# Nanobody mutations against a MerR family regulator

The target is a MerR family transcriptional regulator from Gammaproteobacteria.

Target sequence: MSLLSGVIVENDFSVSFATLCQCCSVSEEQIISMIEYGIIEPLEPHMNVTYWQFSGDCIIRIKTAVRLQQDLGINLAGTALALELLDEIKSLRQQVHSLQRN

Starting nanobody, numbered sequentially along the chain: QVQLVESGGGMVQPGGSLRLSCAASGFYFRYYAMHWVRRAPGKGPEWVSTISGNGDSTSYADSVEGRFTISRDNAKNTLYLQMNSLKPEDTALYYCAKSPIRTNPDELAYWGQGTQVTVSS

Computed backbone of the complex, before any changes:
Amino acid sequence: MSLLSGVIVENDFSVSFATLCQCCSVSEEQIISMIEYGIIEPLEPHMNVTYWQFSGDCIIRIKTAVRLQQDLGINLAGTALALELLDEIKSLRQQVHSLQRN
Amino acid sequence: QVQLVESGGGMVQPGGSLRLSCAASGFYFRYYAMHWVRRAPGKGPEWVSTISGNGDSTSYADSVEGRFTISRDNAKNTLYLQMNSLKPEDTALYYCAKSPIRTNPDELAYWGQGTQVTVSS
């Protein structure tokens, strides 16, 4: 397959609640708190918590949230705000990149 | 447009090693976390590993931790997966993946076409 074969657009991959706890070294209680503050959300939030699945981007988001709390000493509300602002910065930079390509 | 092209797969004996590569283009690679995901015969996708945009944070599924190493070269827009101590259970089609930015709900996830890894004696 050549480098020019292209990219296939597909559905997001998901990870389980247990996988998030394991790979991010966080407790179930910490995950629940992050959901309550809107830092992350399950893909189907109306399902029983035992069946929750999360988008793969949640892995880095959780780890960033933990580091923000530890490094800055801020609470989850402040962490949620910081993460939302960082997301907007990334989105705007991608938009600039696309416009400069044209 | 976003393009992800995996390479480096092949056949190896148990205990062997392979290094997968993923060439990325069409987006600001360094600002996106990247992932490796695999699909074994008859199974759905299984997350393998994740690396942050600047490369300072990595995560691994339990089944591969200690054996696989994810890395990236932001100057070359390339993601890597070093796979050591391979087991028959690692046999799968391996994809690199880019997740969307959370504040843009219309942004799609992108996967490459995958590269086959087969571990058998």

All structures and outcomes here are computed predictions, with no experimental measurement behind them.

## CDR3 near target Asp57 and Arg61

The first candidate, S99D in CDR3, ranks lower than the starting sequence. Binder Ser99 rests against target Asp57, whereas the mutant cannot be placed reliably on the target. Repulsion between neighbouring carboxylates is a plausible cause. The starting design remains the parent sequence, on which mutations are made until one ranks higher.

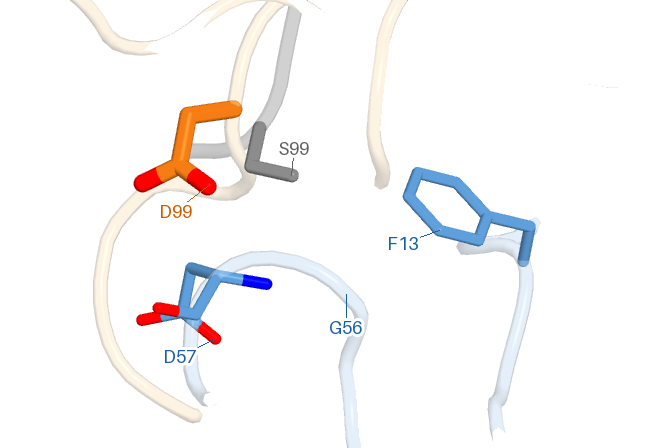
S99D overlaid on the parent's pose near target Phe13, Gly56 and Asp57, with the old side chain gray, the new one orange and target residues blue. Only one of the repeated predictions is pictured each time, with dashes for its possible hydrogen bonds; some don't hold up in repeat predictions, and the text doesn't count them.

R102A, also in CDR3, is predicted to destabilize the complex. Binder Arg102 lies against target Arg61, bringing like charges close together. Alanine removes that apparent strain, yet no dependable binding mode emerges, which suggests that the arginine contributes more than the repulsion costs.

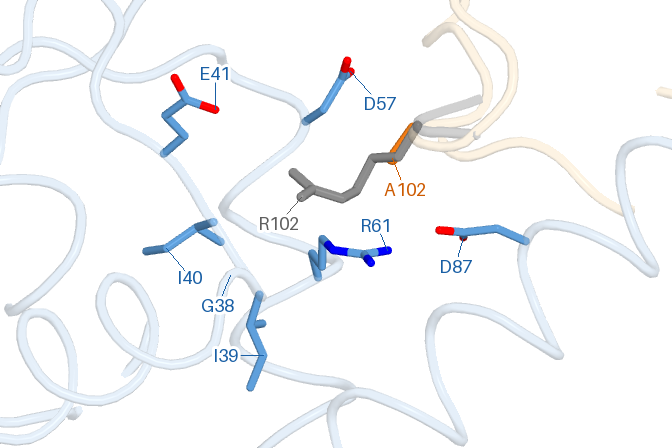
R102A with target residues including Glu41, Asp57, Arg61 and Asp87.

R102Y gives a poorer predicted binder than the parent sequence. An aromatic ring could in principle stack against target Arg61, but the modelled arrangement is too uncertain to show any such contact. Bulk alone does not appear to replace arginine.

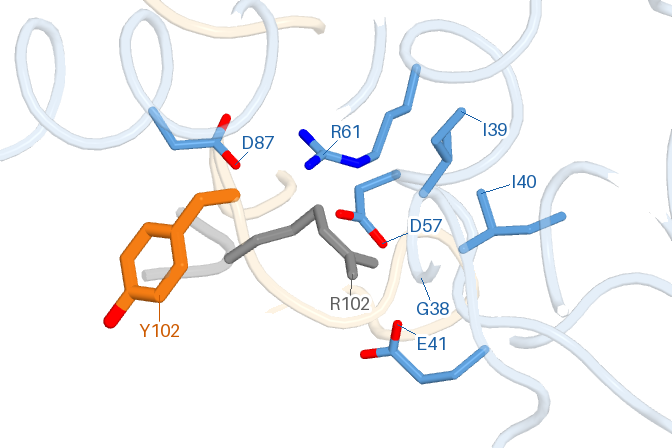
R102Y superimposed on the parent's pose, near target Glu41, Asp57, Arg61 and Asp87.

## CDR2 and the helix bearing target Lys63

S57D in CDR2 ranks far higher and becomes the parent sequence. Binder Ser57 forms a hydrogen bond with target Lys63. The aspartate instead lies against target Lys63 and Arg67 and forms salt bridges with them. These basic residues sit a helical turn apart, so a carboxylate can reach both, and this charge match probably drives the gain.

Contacts also shift elsewhere. Binder Tyr28 exchanges a backbone hydrogen bond to target Gln94 for a hydrogen bond to target Gln100. Binder Tyr32 now meets target Lys90 and hydrogen bonds to Gln94, while binder Ile101 loses touch with Lys90.

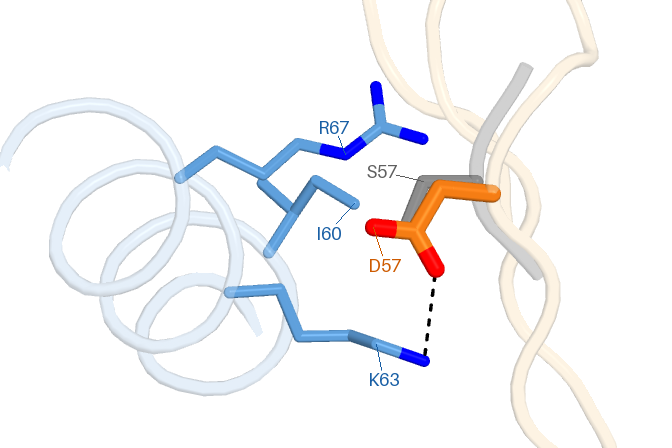
S57D beside target Ile60, Lys63 and Arg67.

## CDR3 and CDR1 along the target's strand and helices

L108I in CDR3 ranks lower than the new parent sequence. Binder Leu108 covers target Val9, Glu10 and Asn11, at the end of an N-terminal strand, but isoleucine holds no stable contact. Branching nearer the backbone may spoil the fit. Binder Ile101 regains target Lys90, while binder Thr103 loses target Ser91 and binder Tyr28 loses its bond to target Gln100.

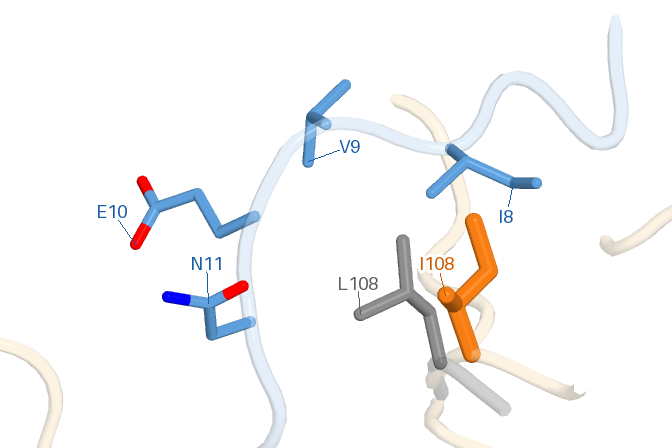
L108I alongside target Ile8, Val9, Glu10 and Asn11.

R102I is predicted to destabilize the complex substantially. In the current parent sequence, binder Arg102 forms salt bridges with target Glu41 and Asp57 while still lying beside Arg61. Isoleucine cannot pair with those acids, which may explain why this candidate has no well-defined position on the target.

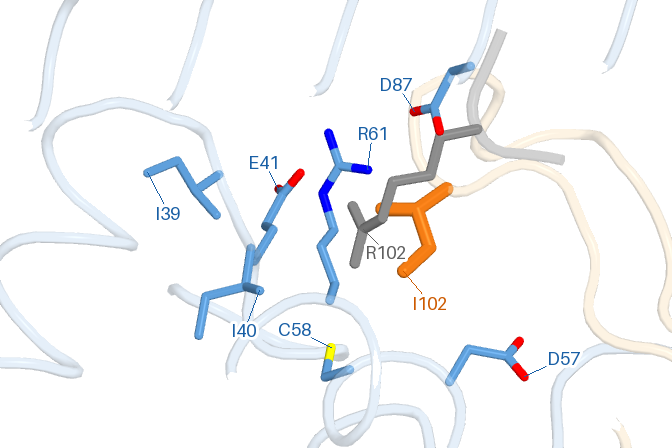
R102I amid target Glu41, Asp57, Arg61 and Asp87.

With F27Q in CDR1, the nanobody is a much poorer predicted binder. Binder Phe27 only grazes target His97, yet the glutamine mutant has no trustworthy docking. So slight a contact does not explain the loss; the ring may instead support the shape of CDR1.

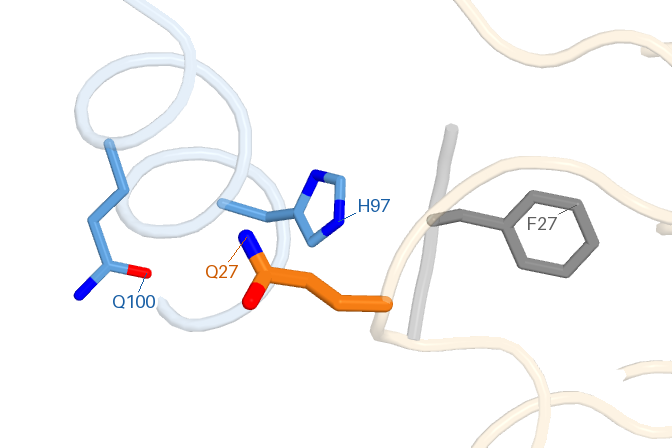
F27Q laid onto the parent's pose, with target His97 and Gln100.

R102E, a charge reversal in CDR3, ranks far lower than the parent sequence. Glutamate might seem a good partner for target Arg61, but it would also face target Glu41 and Asp57, the acids that binder Arg102 pairs with. The complex is left unresolved, consistent with those acids mattering more than the nearby positive charge.

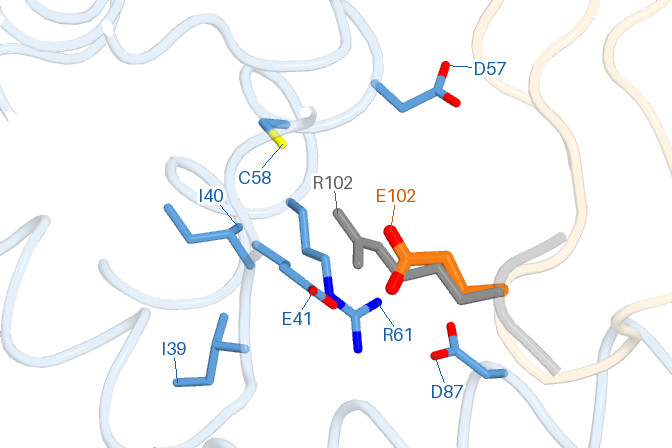
R102E with target Glu41, Asp57, Arg61 and Asp87 around it.

P100N in CDR3 is predicted to destabilize the complex strongly. Binder Pro100 sits against target Asp12, and with asparagine the nanobody's placement becomes uncertain. Proline restricts the backbone, so replacing it may loosen the loop that presents binder Ile101 and Arg102.

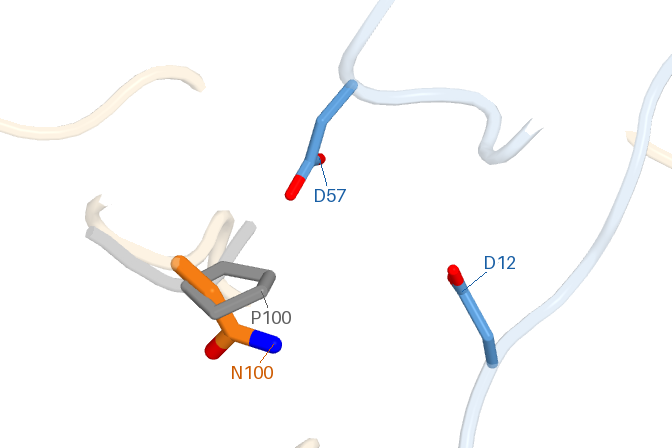
P100N near target Asp12 and Asp57.

The candidate carrying P100F is a far poorer predicted binder. No credible interface emerges to replace the one in which proline meets target Asp12. Since both a polar and an aromatic replacement fare badly, proline's compact shape and rigidity are probably what count.

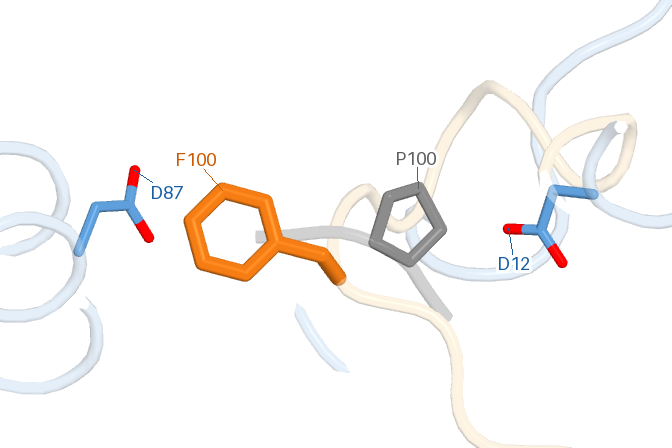
P100F overlaid on the parent's pose, with target Asp12 and Asp87.

L108D ranks much lower than the parent sequence. Aspartate keeps leucine's contact with target Val9 but gives up Glu10 and Asn11, and a negative charge probably suits neither the nonpolar valine nor the acidic glutamate. Binder Ser99 and Pro100 also lose their contacts with target Asp12, and the bond from binder Tyr28 to target Gln100 disappears, although binder Ala97 gains target Phe13.

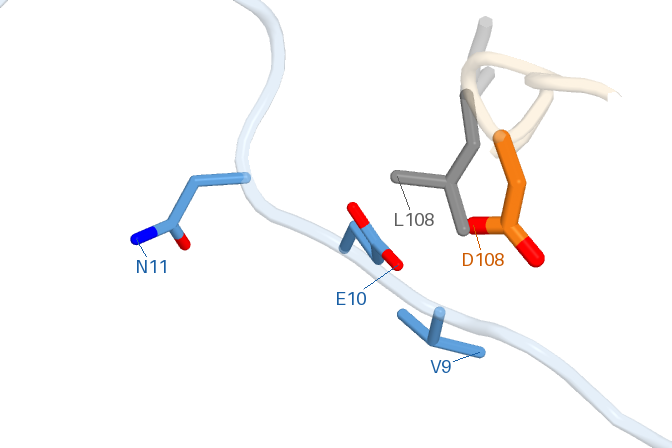
L108D next to target Val9, Glu10 and Asn11.

L108G is predicted to destabilize the complex greatly. Without a side chain, the position keeps none of leucine's steady contacts. Binder Tyr28 loses target Arg93 and Gln100, and binder Ile101 replaces Tyr32 against target Lys90. Together with the isoleucine and aspartate results, this suggests that position 108 needs both leucine's nonpolar surface and its shape.

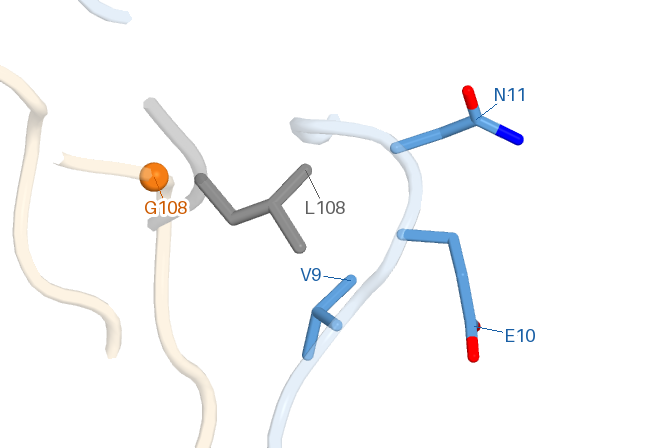
L108G with target Val9, Glu10 and Asn11.

Y110L, at the end of CDR3, makes a much poorer predicted binder. Binder Tyr110 lies across target Val7 and Val9, while the leucine mutant finds no reliable orientation. Leucine is hydrophobic too, so the broad, flat ring may be what this stretch of the target favors.

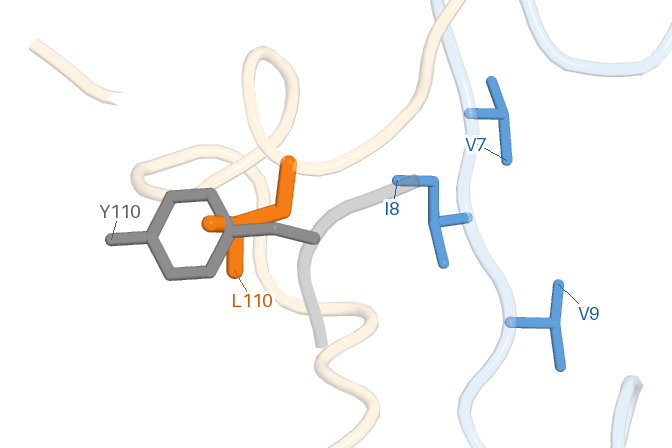
Y110L beside target Val7, Ile8 and Val9.

R102V ranks far lower than the parent sequence. Short, uncharged valine cannot reproduce the salt bridges to target Glu41 and Asp57, and its bound geometry is doubtful. Like alanine, tyrosine, isoleucine and glutamate, it lacks the long, positively charged side chain that this site seems to prefer.

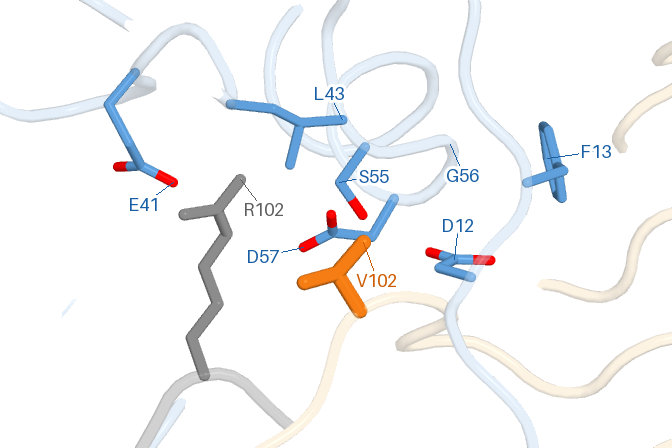
R102V superimposed on the parent's pose, with target residues including Asp12, Phe13, Glu41 and Asp57.

F27R in CDR1 is predicted to destabilize the complex severely. The light contact between binder Phe27 and target His97 again offers little explanation, and the mutant's own contacts cannot be assigned with confidence. Arginine and glutamine are both polar, so both may deprive the loop of a hydrophobic support.

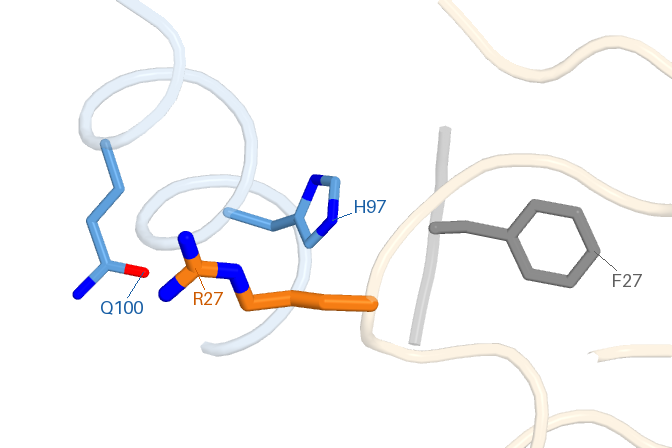
F27R laid onto the parent's pose near target His97 and Gln100.

## CDR2 beside target Ile60

S52F in CDR2 yields a far poorer predicted binder. Binder Ser52 only brushes target Ile60, and although a phenyl ring might be expected to extend that contact, no convincing complex results. There may be too little room for a ring so near the salt bridges made by binder Asp57.

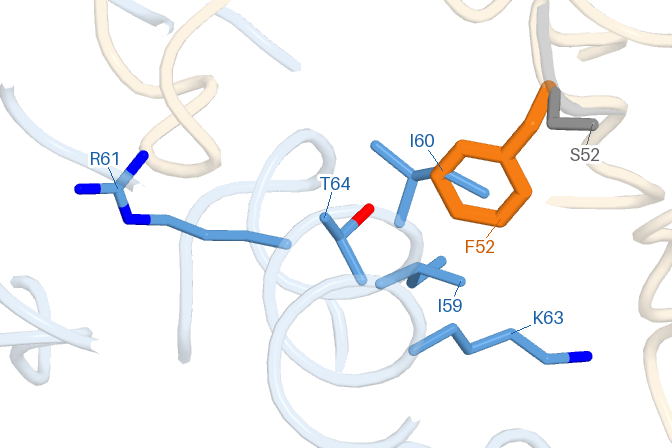
S52F overlaid on the parent's pose, with target Ile59, Ile60, Lys63 and Thr64 among the residues shown.

## CDR1 and CDR3 on the target's C-terminal helix

Y31Q in CDR1 ranks about level with the parent sequence and is not carried forward. Glutamine rests against target Arg93 as the tyrosine does, suggesting that the ring is dispensable. Binder Tyr28 trades its bond to target Gln100 for a backbone hydrogen bond to Gln94, and binder Leu108 loses target Asn11.

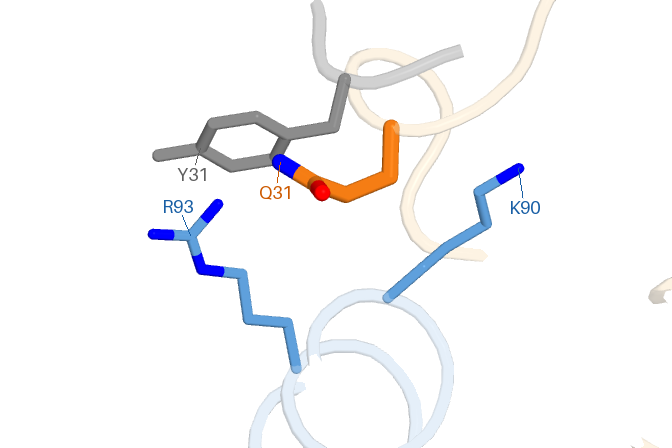
Y31Q near target Lys90 and Arg93.

I101L in CDR3 leaves predicted stability essentially unchanged, so the parent sequence is kept. Binder Ile101 contacts target Ser91 and Gln94, whereas leucine leans on Lys90 of the same helix. The bond from binder Tyr28 to target Gln100 is lost. Here the two isomers seem to find comparable footholds, unlike at position 108.

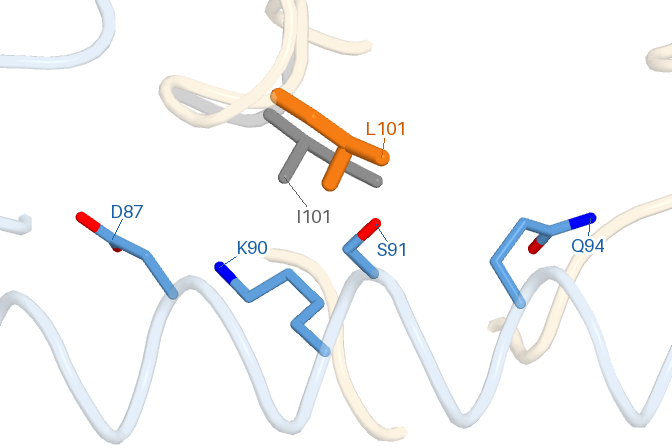
I101L with target Asp87, Lys90, Ser91 and Gln94.

Y28W in CDR1 is predicted to stabilize the complex and is carried forward. Binder Tyr28 lies against target Arg93 and His97 and hydrogen bonds to Gln100. Tryptophan gives up that bond but keeps the other contacts and adds target Val96, so broader nonpolar coverage of the helix is a likely reason for the gain.

The backbone of binder Gly26 also gains a hydrogen bond to target His97, and binder Ile101 and Arg102 reach target Lys90 and Asp87, respectively. Binder Tyr32 loses a hydrogen bond to target Gln94, though it is bonded to that residue's backbone in the resulting complex.

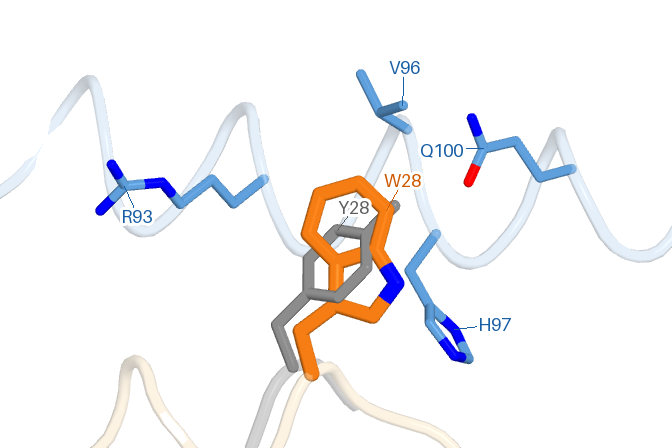
Y28W beside target Arg93, Val96, His97 and Gln100.

## The whole interface

The best design combines S57D and Y28W. It ranks far higher than the starting nanobody, and its interface is predicted with confidence.

Final sequence: QVQLVESGGGMVQPGGSLRLSCAASGFWFRYYAMHWVRRAPGKGPEWVSTISGNGDDTSYADSVEGRFTISRDNAKNTLYLQMNSLKPEDTALYYCAKSPIRTNPDELAYWGQGTQVTVSS

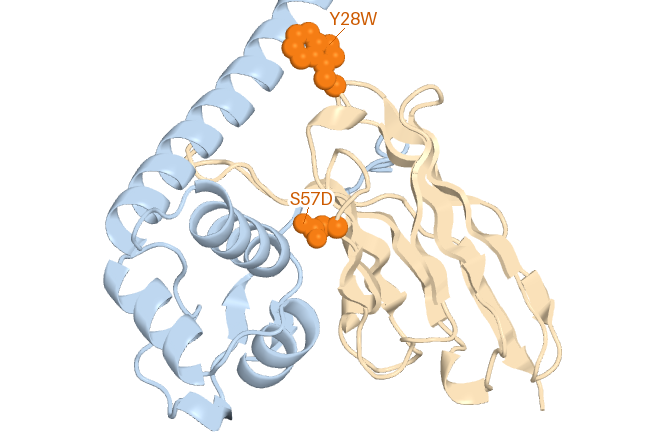
The final complex, with the target pale blue, the binder pale orange and the side chains from S57D and Y28W as orange spheres.

The modelled interface extends well into the framework. Binder His35, Val37, Trp47 and Trp111 surround target Phe13, while binder Leu4, Trp111 and Ala109 pair backbone to backbone with target Gly6, Ile8 and Glu10, respectively. None of these binder positions is mutated here, so their importance is inferred from the structure alone.

In the loops, the predictions favor charges matched to the whole neighbourhood. At binder position 57 that means aspartate, which in the final design forms a salt bridge with target Arg67 and rests against Lys63. At binder position 102 it means arginine, reaching target Glu41 and Asp57 despite nearby Arg61.

For nonpolar contacts, they favor a large aromatic at binder position 28 over target Arg93, Val96 and His97, with binder Leu108 and Tyr110 along the target's N-terminal strand. Binder position 31 tolerates glutamine and position 101 tolerates leucine, without predicted benefit.

The predictions argue against an acid at binder position 99, a bulky ring at 52, a polar residue in place of Phe27, and replacement of Pro100 or Arg102. They also disfavor seemingly mild hydrophobic swaps at binder positions 108 and 110, where this target appears to need a particular side-chain shape.